Q: Which surface of this DUF1499 domain-containing protein from Halomonadaceae does the nanobody cover at the start? These are the two chains, each numbered sequentially from its first residue.
Target sequence: MITNPLTSKRPQTLGVHQGKLASCPSVPNSVCSQAEDTAHYIEPLDPGWRTKKELMRRLKSALTACEEAEIITATDDYLHAECHSSLGFVDDLELLWSEEEGVCHVRSASRLGVTDLGKNRARVEKLRMLLEGWGFCE
Starting nanobody sequence: QVQLQESGGGLVQPGGSLRLSCIASGRSLSNSNLGWFRQVPGKERTFVSGIRWNNGRTYYVNSVKGRFTISRDRAKNTVYLQMNSLKPEDTAVYYCAALYYSDEFAYWGQGTQVTVSS

Predicted starting complex, target first:
């Protein structure tokens, strides 16, 4: 089987652009809390009774423990993790804290393919459940 | 620094009601959570209820859902906890707390005693 090496390249969309995460592509392989359309929209992550620092720390821990993700960039306000499959496919998870809104925006997107079979939405909802204390990996 | 002053505690019979108030001063409540914790002697403070100041979203521990209601008065910088159908296990010192998103620590009031007893 020939794997596509483009799935390992980090897309130029990663990071914060004009205070926002990138939009979601038109195909059903991503979820974005800043999306305007219902197909890609997902609710941002609510900190609950946590500071920004505690929220970001807990999310980082959950990603490394439960999603087997590799943290690529982590600042006080932004986090990027790569979620790798055994077949070399990569999903990018990005988190961006919004002080004004008091929530953590999220984008979870596959680098390649026309569908993710719901994987990116399931990943974000698992993180939400862990923040509420209903799921536990540690 | 924000200063928090609780009031409204007291002695009440089971099934009764109390309303706690918490007045905040000294710092804007923008970008914060306000809430109530309670503590029984010898045990850690535990979360009871909270409210996000900016948009009014509320949170409750399961044991008080349906009995307690948190609310805010933005003009008075005040948070209320309406406690109905009180049970002896609700007996505790109740603390008002403020947690700003960018801070590392919560701010606490001095506490008000709630006692539910025949």
């Amino acid at each position: 089987m020939i794997t596509n090496p483009l799935t390992s390249k980090r897309p130029q969309t990663l990071g914060v652009h004009q205070g926002k995460l990138a939009s979601c592509p038109s195909v059903p392989n991503s979820v974005c809390s800043q999306a305007e359309d219902t197909a890609h929209y997902i609710e941002p992550l609510d900190p609950g009774w946590r500071t920004k620092k505690e929220l970001m720390r807990r999310l980082k821990s959950a990603l490394t423990a439960c999603e087997e993700a590799e943290i690529i960039t982590a600042t006080d306000d932004y986090l990027h993790a790569e979620c790798h499959s055994s077949l070399g496919f990569v999903d990018d998870l990005e988190l961006l804290w919004s002080e004004e809104e008091g929530v953590c925006h999220v984008r979870s997107a596959s680098r390649l393919g026309v569908t993710d079979l719901g994987k990116n939405r399931a990943r974000v909802e698992k993180l939400r459940m862990l923040l509420e204390g209903w799921g536990f990996c540690e | 620094q924000v200063q928090l002053q609780e009031s409204g505690g007291g002695l009440v019979q089971p099934g009764g009601s109390l309303r706690l108030s918490c007045i905040a001063s000294g710092r804007s409540l923008s970008n914060s959570n306000l809430g109530w914790f309670r503590q029984v002697p010898g045990k850690e403070r535990t979360f009871v209820s909270g409210i996000r100041w900016n948009n009014g979203r509320t949170y409750y521990v399961n044991s008080v859902k349906g009995r307690f209601t948190i609310s805010r008065d933005r003009a008075k910088n005040t948070v209320y906890l309406q406690m109905n159908s009180l049970k002896p296990e609700d007996t505790a010192v109740y603390y008002c707390a403020a947690l700003y998103y960018s801070d590392e620590f919560a701010y606490w009031g001095q506490g008000t005693q709630v006692t539910v007893s025949s």

A: It covers a patch centered on the target's W49, in the loop running from D46 to T51. Around that lie acidic E43 and D46, basic K52 and K53, and a strand surface with W97 and G102. The binder's L99, A97, N33, F37 and F47 gather on W49. Its R52 and R57 form salt bridges with D46, R57 also pairs with E43, and E104 pairs with K53. Y101 packs on W97 and G102. Every structure and every binding effect discussed here is a calculation, not a laboratory measurement.

Q: The first candidate carries D103→E, in CDR3. How does it compare with the starting design?

A: The modelled interaction gets weaker, so the starting design remains the reference. D103 only grazes the target's T51, and E103 has no reliably predicted placement. Glutamate keeps the negative charge but is longer, so the extra length may be what fits poorly.

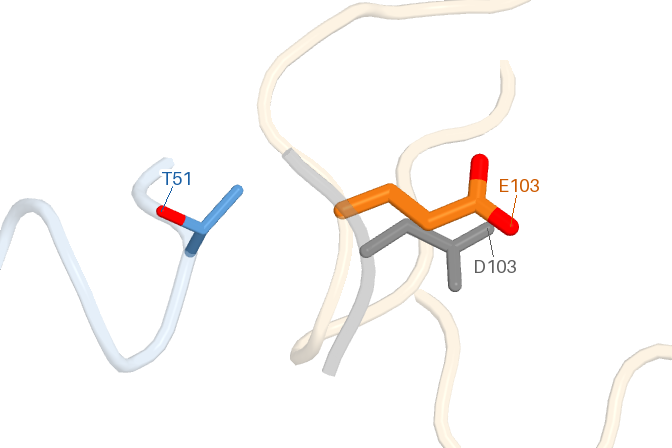
Close-up of D103→E, with the old side chain in gray, the new one in orange and the target's T51 in blue. Here and below, any dashes link polar atoms that lie close in one sampled model; the description keeps to bonds found in a majority of the models.

Q: What does S28→T/L99→K do, with one substitution in CDR1 and the other in CDR3?

A: This pair is predicted to weaken binding, and the reference stands. S28 has no lasting contact with the target, while L99 packs on W49, R50 and T51. Neither new residue is placed confidently. Swapping greasy leucine for charged lysine probably costs packing on W49, but the pair doesn't separate the two effects.

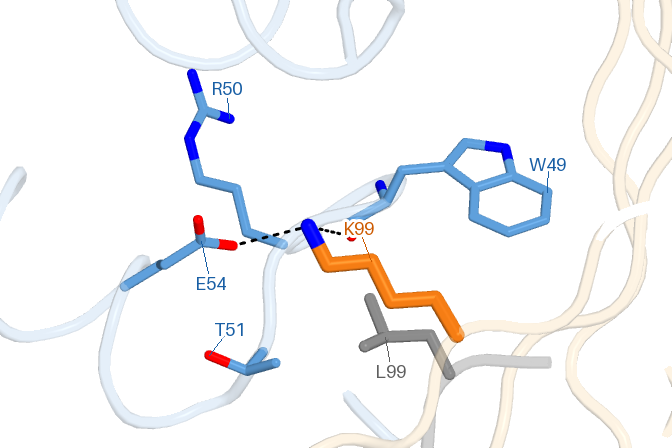
Close-up of L99→K beside the target's W49, R50, T51 and E54.

Q: And N31→K/L34→P, both in CDR1?

A: Again the modelled interaction weakens, and neither substitution is kept. N31 lightly touches the target's E99 and E100, and L34 lightly touches W49; the new contacts can't be read with confidence. Lysine's charge should suit glutamates, so charge alone doesn't explain the loss. Proline's rigidity may disturb the loop, though the two changes aren't isolated.

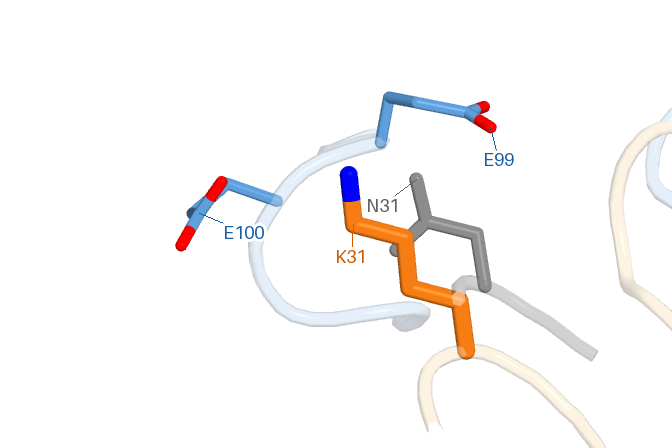
Close-up of N31→K beside the target's E99 and E100.

Q: How about L99→S/S102→L, which trades the two residue types within CDR3?

A: Predicted binding becomes much weaker, so the reference doesn't change. L99 packs on W49, R50 and T51, whereas S102 only brushes E99. The model gives no dependable position for either replacement. Small, polar serine likely cannot replace leucine's hydrophobic packing, but S102→L may contribute too.

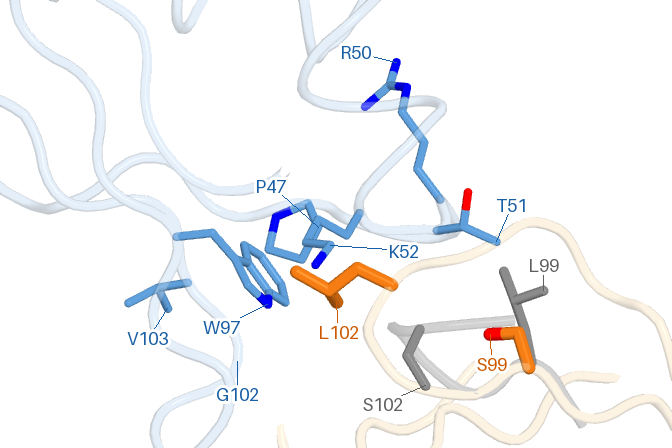
Close-up of S102→L/L99→S laid onto the reference's pose, with the target's P47, R50, T51, K52, W97, G102 and V103.

Q: What happens with Y101→P/S102→M, also in CDR3?

A: There is practically no change in predicted binding, and the reference is retained. P101 keeps the backbone-to-backbone hydrogen bond with the target's K52 and packs on T51 and W97, but gives up Y101's contact with G102. M102 now packs on K52 and E99, and N31 gains hydrogen bonds to the backbones of E99 and E100. Against that, R57 loses its salt bridge with D46, and L99 its packing on T51. These gains and losses may roughly cancel.

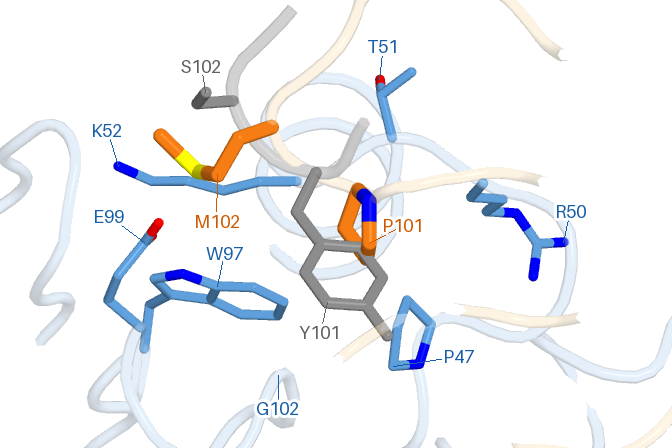
Close-up of Y101→P/S102→M, with the target's P47, R50, T51, K52, W97, E99 and G102.

Q: Next is N31→W/Y59→H, spanning CDR1 and CDR2. What is its effect?

A: It is predicted to weaken binding, leaving the reference in place. N31 touches E99 and E100 lightly; Y59 hydrogen-bonds to D46 and packs on D46 and G48. The new side chains have no trustworthy placement. Tryptophan's bulk may be awkward at position 31, but this pair cannot say which substitution does the harm.

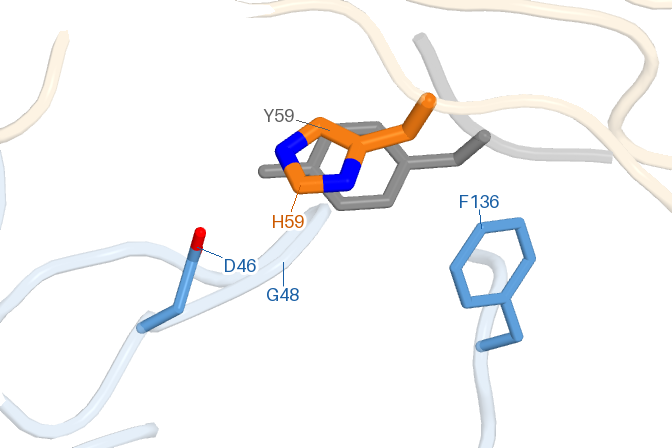
Close-up of Y59→H, with the target's D46, G48 and F136.

Q: Suppose Y59→H is paired with N33→A in CDR1 instead?

A: Now the modelled interaction gets stronger, and N33→A/Y59→H becomes the reference. N33's side chain had hydrogen-bonded to the backbone of the target's G48 while packing on W49; A33 keeps only the packing. H59 loses Y59's contacts with D46 and G48. Elsewhere, N31 gains a hydrogen bond to the backbone of E99, and Y101 packs on P47. Those additions may help, but the contacts don't fully account for the gain, nor do they divide the credit.

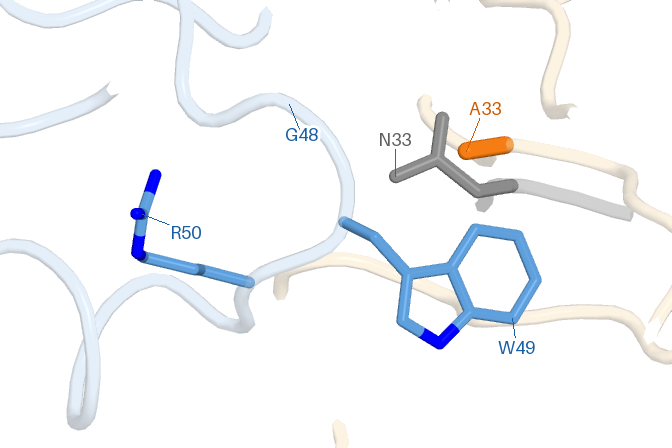
Close-up of N33→A, with the target's G48, W49 and R50.

Q: On that new reference, what does L34→F in CDR1 do?

A: This single substitution is predicted to strengthen binding, so F34 is carried forward. L34 lightly touched the target's W49; F34 lightly touches both W49 and W134. A larger aromatic side chain plausibly suits this tryptophan-rich spot, although such slight contacts explain only part of the improvement.

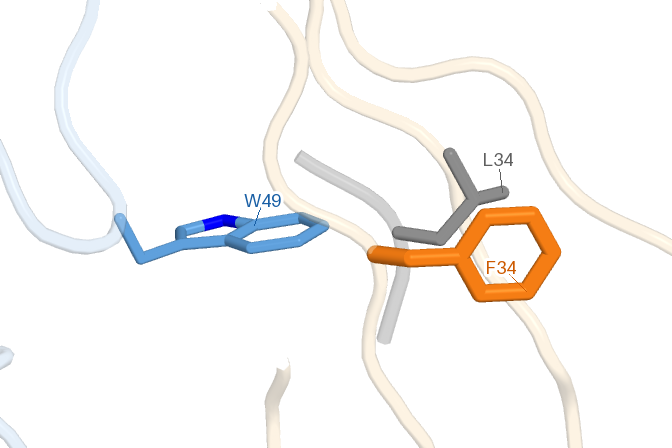
Close-up of L34→F beside the target's W49.

Q: What about L99→K/Y101→R, which puts two basic residues in CDR3?

A: The modelled interaction becomes far weaker, and both substitutions are dropped. L99 packs on W49, R50 and T51, and Y101 on P47, W97 and G102. Neither replacement settles into a confident position. Losing two largely nonpolar contact surfaces is a reasonable explanation, but their shares remain unknown.

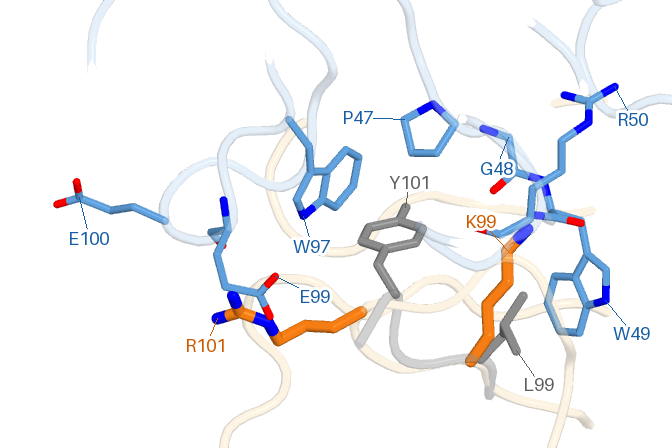
Close-up of Y101→R/L99→K laid onto the reference's pose, with the target's P47, G48, W49, R50, W97, E99 and E100.

Q: And N31→K/D103→G, joining CDR1 and CDR3 changes?

A: Predicted binding drops sharply, so the reference is unchanged. N31's side chain hydrogen-bonds to the backbone of E99, while D103 barely reaches T51. The variant's contacts are too uncertain to read. Lysine may not reproduce asparagine's compact, neutral fit, and glycine may loosen CDR3; the pair leaves both possibilities open.

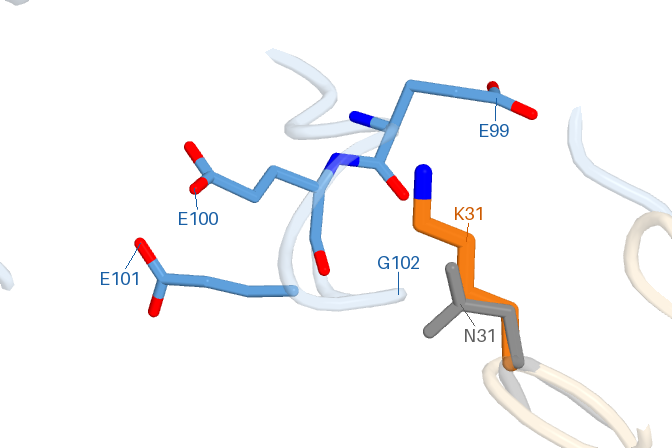
Close-up of N31→K laid onto the reference's pose, with the target's E99, E100, E101 and G102.

Q: How does L99→K fare on its own?

A: It is predicted to weaken binding severely, and leucine stays in the reference. Here the effect belongs to one position: L99 packs on W49, R50 and T51, and K99 has no dependable placement. A charged side chain is probably a poor substitute for leucine against W49, and it also sits near the like-charged R50.

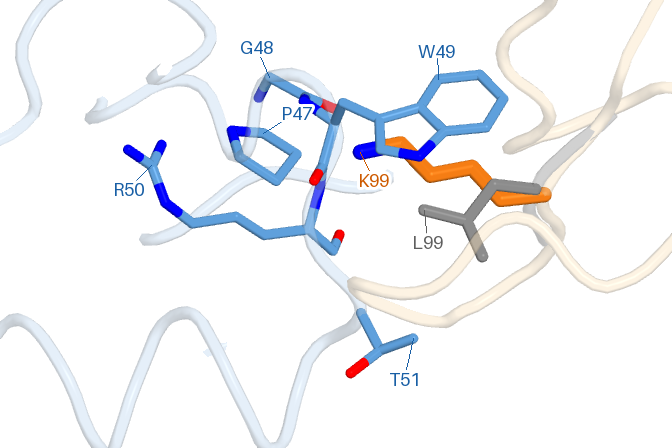
Close-up of L99→K laid onto the reference's pose, with the target's P47, G48, W49, R50 and T51.

Q: What does Y101→E/D103→N do in CDR3?

A: The result is a much weaker modelled interaction, with no change to the reference. Y101 packs on P47, W97 and G102, while D103 makes only slight contact with T51. The model doesn't place the new residues reliably. Glutamate lacks tyrosine's aromatic ring, which likely matters beside W97, though D103→N is not ruled out as a contributor.

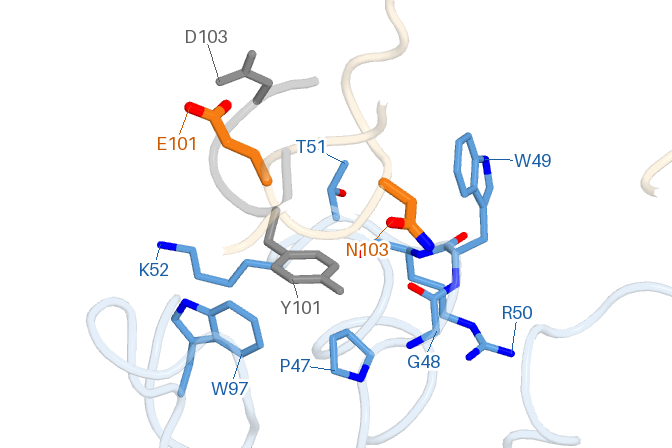
Close-up of Y101→E/D103→N laid onto the reference's pose, with the target's P47, G48, W49, R50, T51, K52 and W97.

Q: Consider N54→R/H59→Y in CDR2, which restores the starting residue at position 59.

A: Binding is predicted to weaken, so H59 and N54 stay. R54 does gain a side-chain hydrogen bond to the backbone of the target's E100, where N54 only grazed E101. But H59 packs on W134, and Y59 has no steady contact. A33 also loses W134, while F37 and F47 lose F136. That lost aromatic packing probably outweighs the new hydrogen bond.

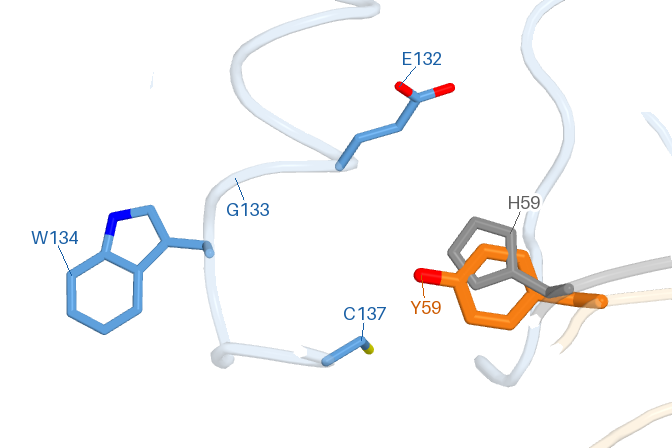
Close-up of H59→Y, with the target's E132, G133, W134 and C137.

Q: What is the effect of A97→G/A106→P in CDR3?

A: The pair is predicted to strengthen binding and becomes part of the reference. A97 packed on the target's W49, and G97 now only skims it. A106 does the reverse: its faint touch becomes firm packing once it is P106. Proline's larger nonpolar surface may repay what glycine gives up, but the benefit belongs to the pair.

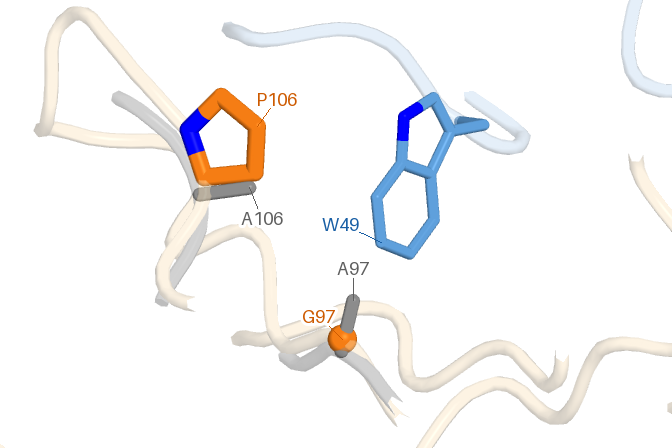
Close-up of A97→G/A106→P beside the target's W49.

Q: With those in place, what does N55→D/D103→E do?

A: The modelled interaction weakens, and the reference holds. Residue 55 has no steady target contact before or after, and residue 103 still only grazes T51. The visible shifts are elsewhere. N31 and R52 lose hydrogen bonds to the backbones of E99 and G102, and F37 loses F136. In return, N31 packs on E99, R52 packs on V103, and N54 hydrogen-bonds to the backbone of E100. The losses may count for more, but the contacts don't settle it.

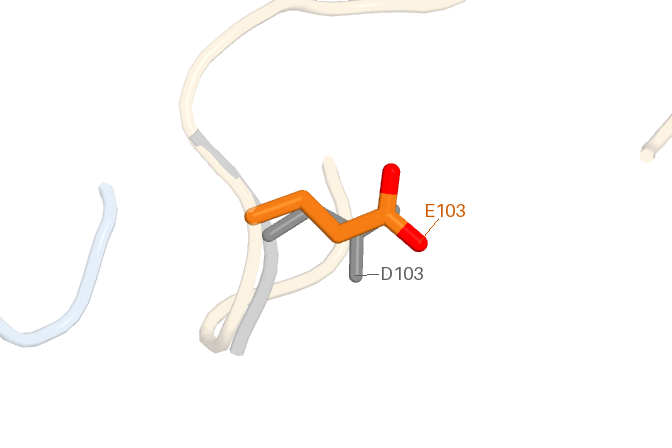
Close-up of D103→E, where no target residue is close enough to be drawn.

Q: Could another hydrophobic residue serve at position 99, as in L99→F?

A: Predicted binding becomes far weaker, so L99 remains. Leucine packs on W49, R50 and T51, and phenylalanine has no confident placement there. Since both are hydrophobic, greasiness alone is not enough; the bulkier ring probably fits this spot poorly.

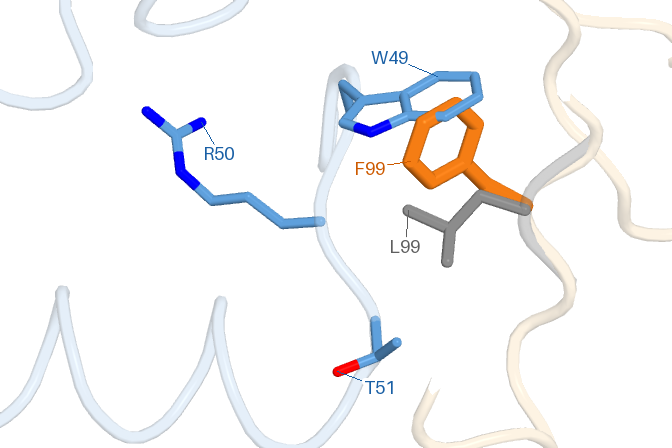
Close-up of L99→F laid onto the reference's pose, with the target's W49, R50 and T51.

Q: What about F105→P, further along CDR3?

A: This too greatly weakens the modelled interaction, and F105 is retained. Neither residue steadily touches the target, yet N31 loses its hydrogen bond to the backbone of E99. F105 may support the loop from within the binder, a role rigid, non-aromatic proline might not fill. The contacts show the effect only indirectly.

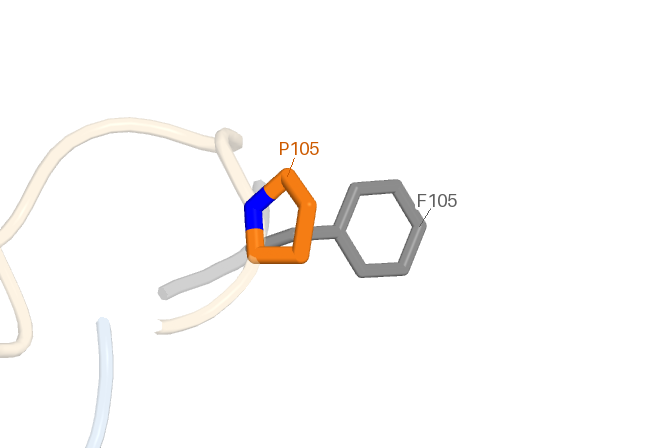
Close-up of F105→P, where no target residue is close enough to be drawn.

Q: And N31→D/R57→G, in CDR1 and CDR2?

A: Predicted binding falls steeply, and neither substitution is adopted. N31 hydrogen-bonds to the backbone of E99, and R57 forms a salt bridge with E43. The new contacts are not confidently modelled. Glycine cannot form that salt bridge, and aspartate adds negative charge near E99, E100 and E101; either could hurt.

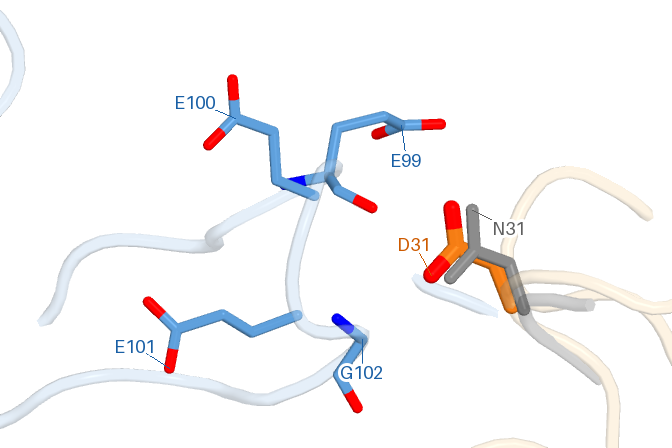
Close-up of N31→D laid onto the reference's pose, with the target's E99, E100, E101 and G102.

Q: Which design is best overall, and how does it differ from the start?

A: The best is the reference carrying N33→A, L34→F, Y59→H, A97→G and A106→P. Its binding is predicted to be far stronger than the starting design's, with moderate confidence in the modelled interface.
Final nanobody sequence: QVQLQESGGGLVQPGGSLRLSCIASGRSLSNSAFGWFRQVPGKERTFVSGIRWNNGRTHYVNSVKGRFTISRDRAKNTVYLQMNSLKPEDTAVYYCGALYYSDEFPYWGQGTQVTVSS

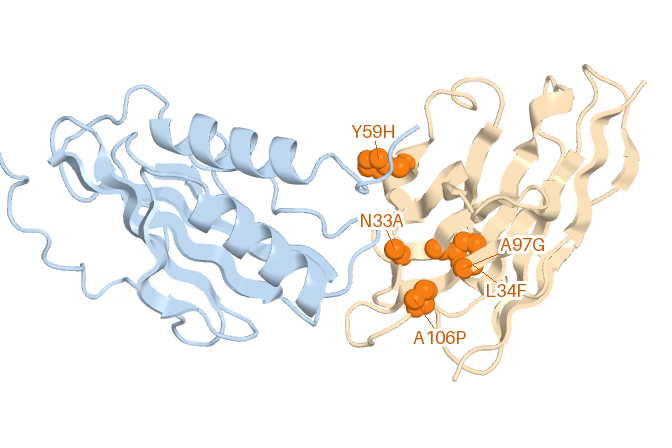
The whole final complex, with the target in pale blue, the binder in pale orange and the side chains that differ from the start as orange spheres.

Q: So what does this target want from a binder?

A: The predictions favor a snug, mostly nonpolar surface around W49, framed by matched charges. Position 99 is the clearest case: leucine is favored, lysine and phenylalanine each fail alone, and serine fails in a pair. Position 101 favors tyrosine against P47, W97 and G102. Proline there, with S102→M, roughly breaks even, while arginine and glutamate appear only in much weaker pairs.

Position 34 favors phenylalanine. A33 with H59, and G97 with P106, are favored as pairs, so their separate merits stay open. F37 and F47 add aromatic packing across W49, W134 and F136.

For charge, the model favors arginines at 52 and 57 facing D46 and E43, and E104 facing K53. Position 31 seems to want small, neutral asparagine by E99; lysine, tryptophan and aspartate all do worse, though always in pairs. It also seems wise to avoid proline at 105 and glutamate at 103, since residues with little or no target contact can still matter.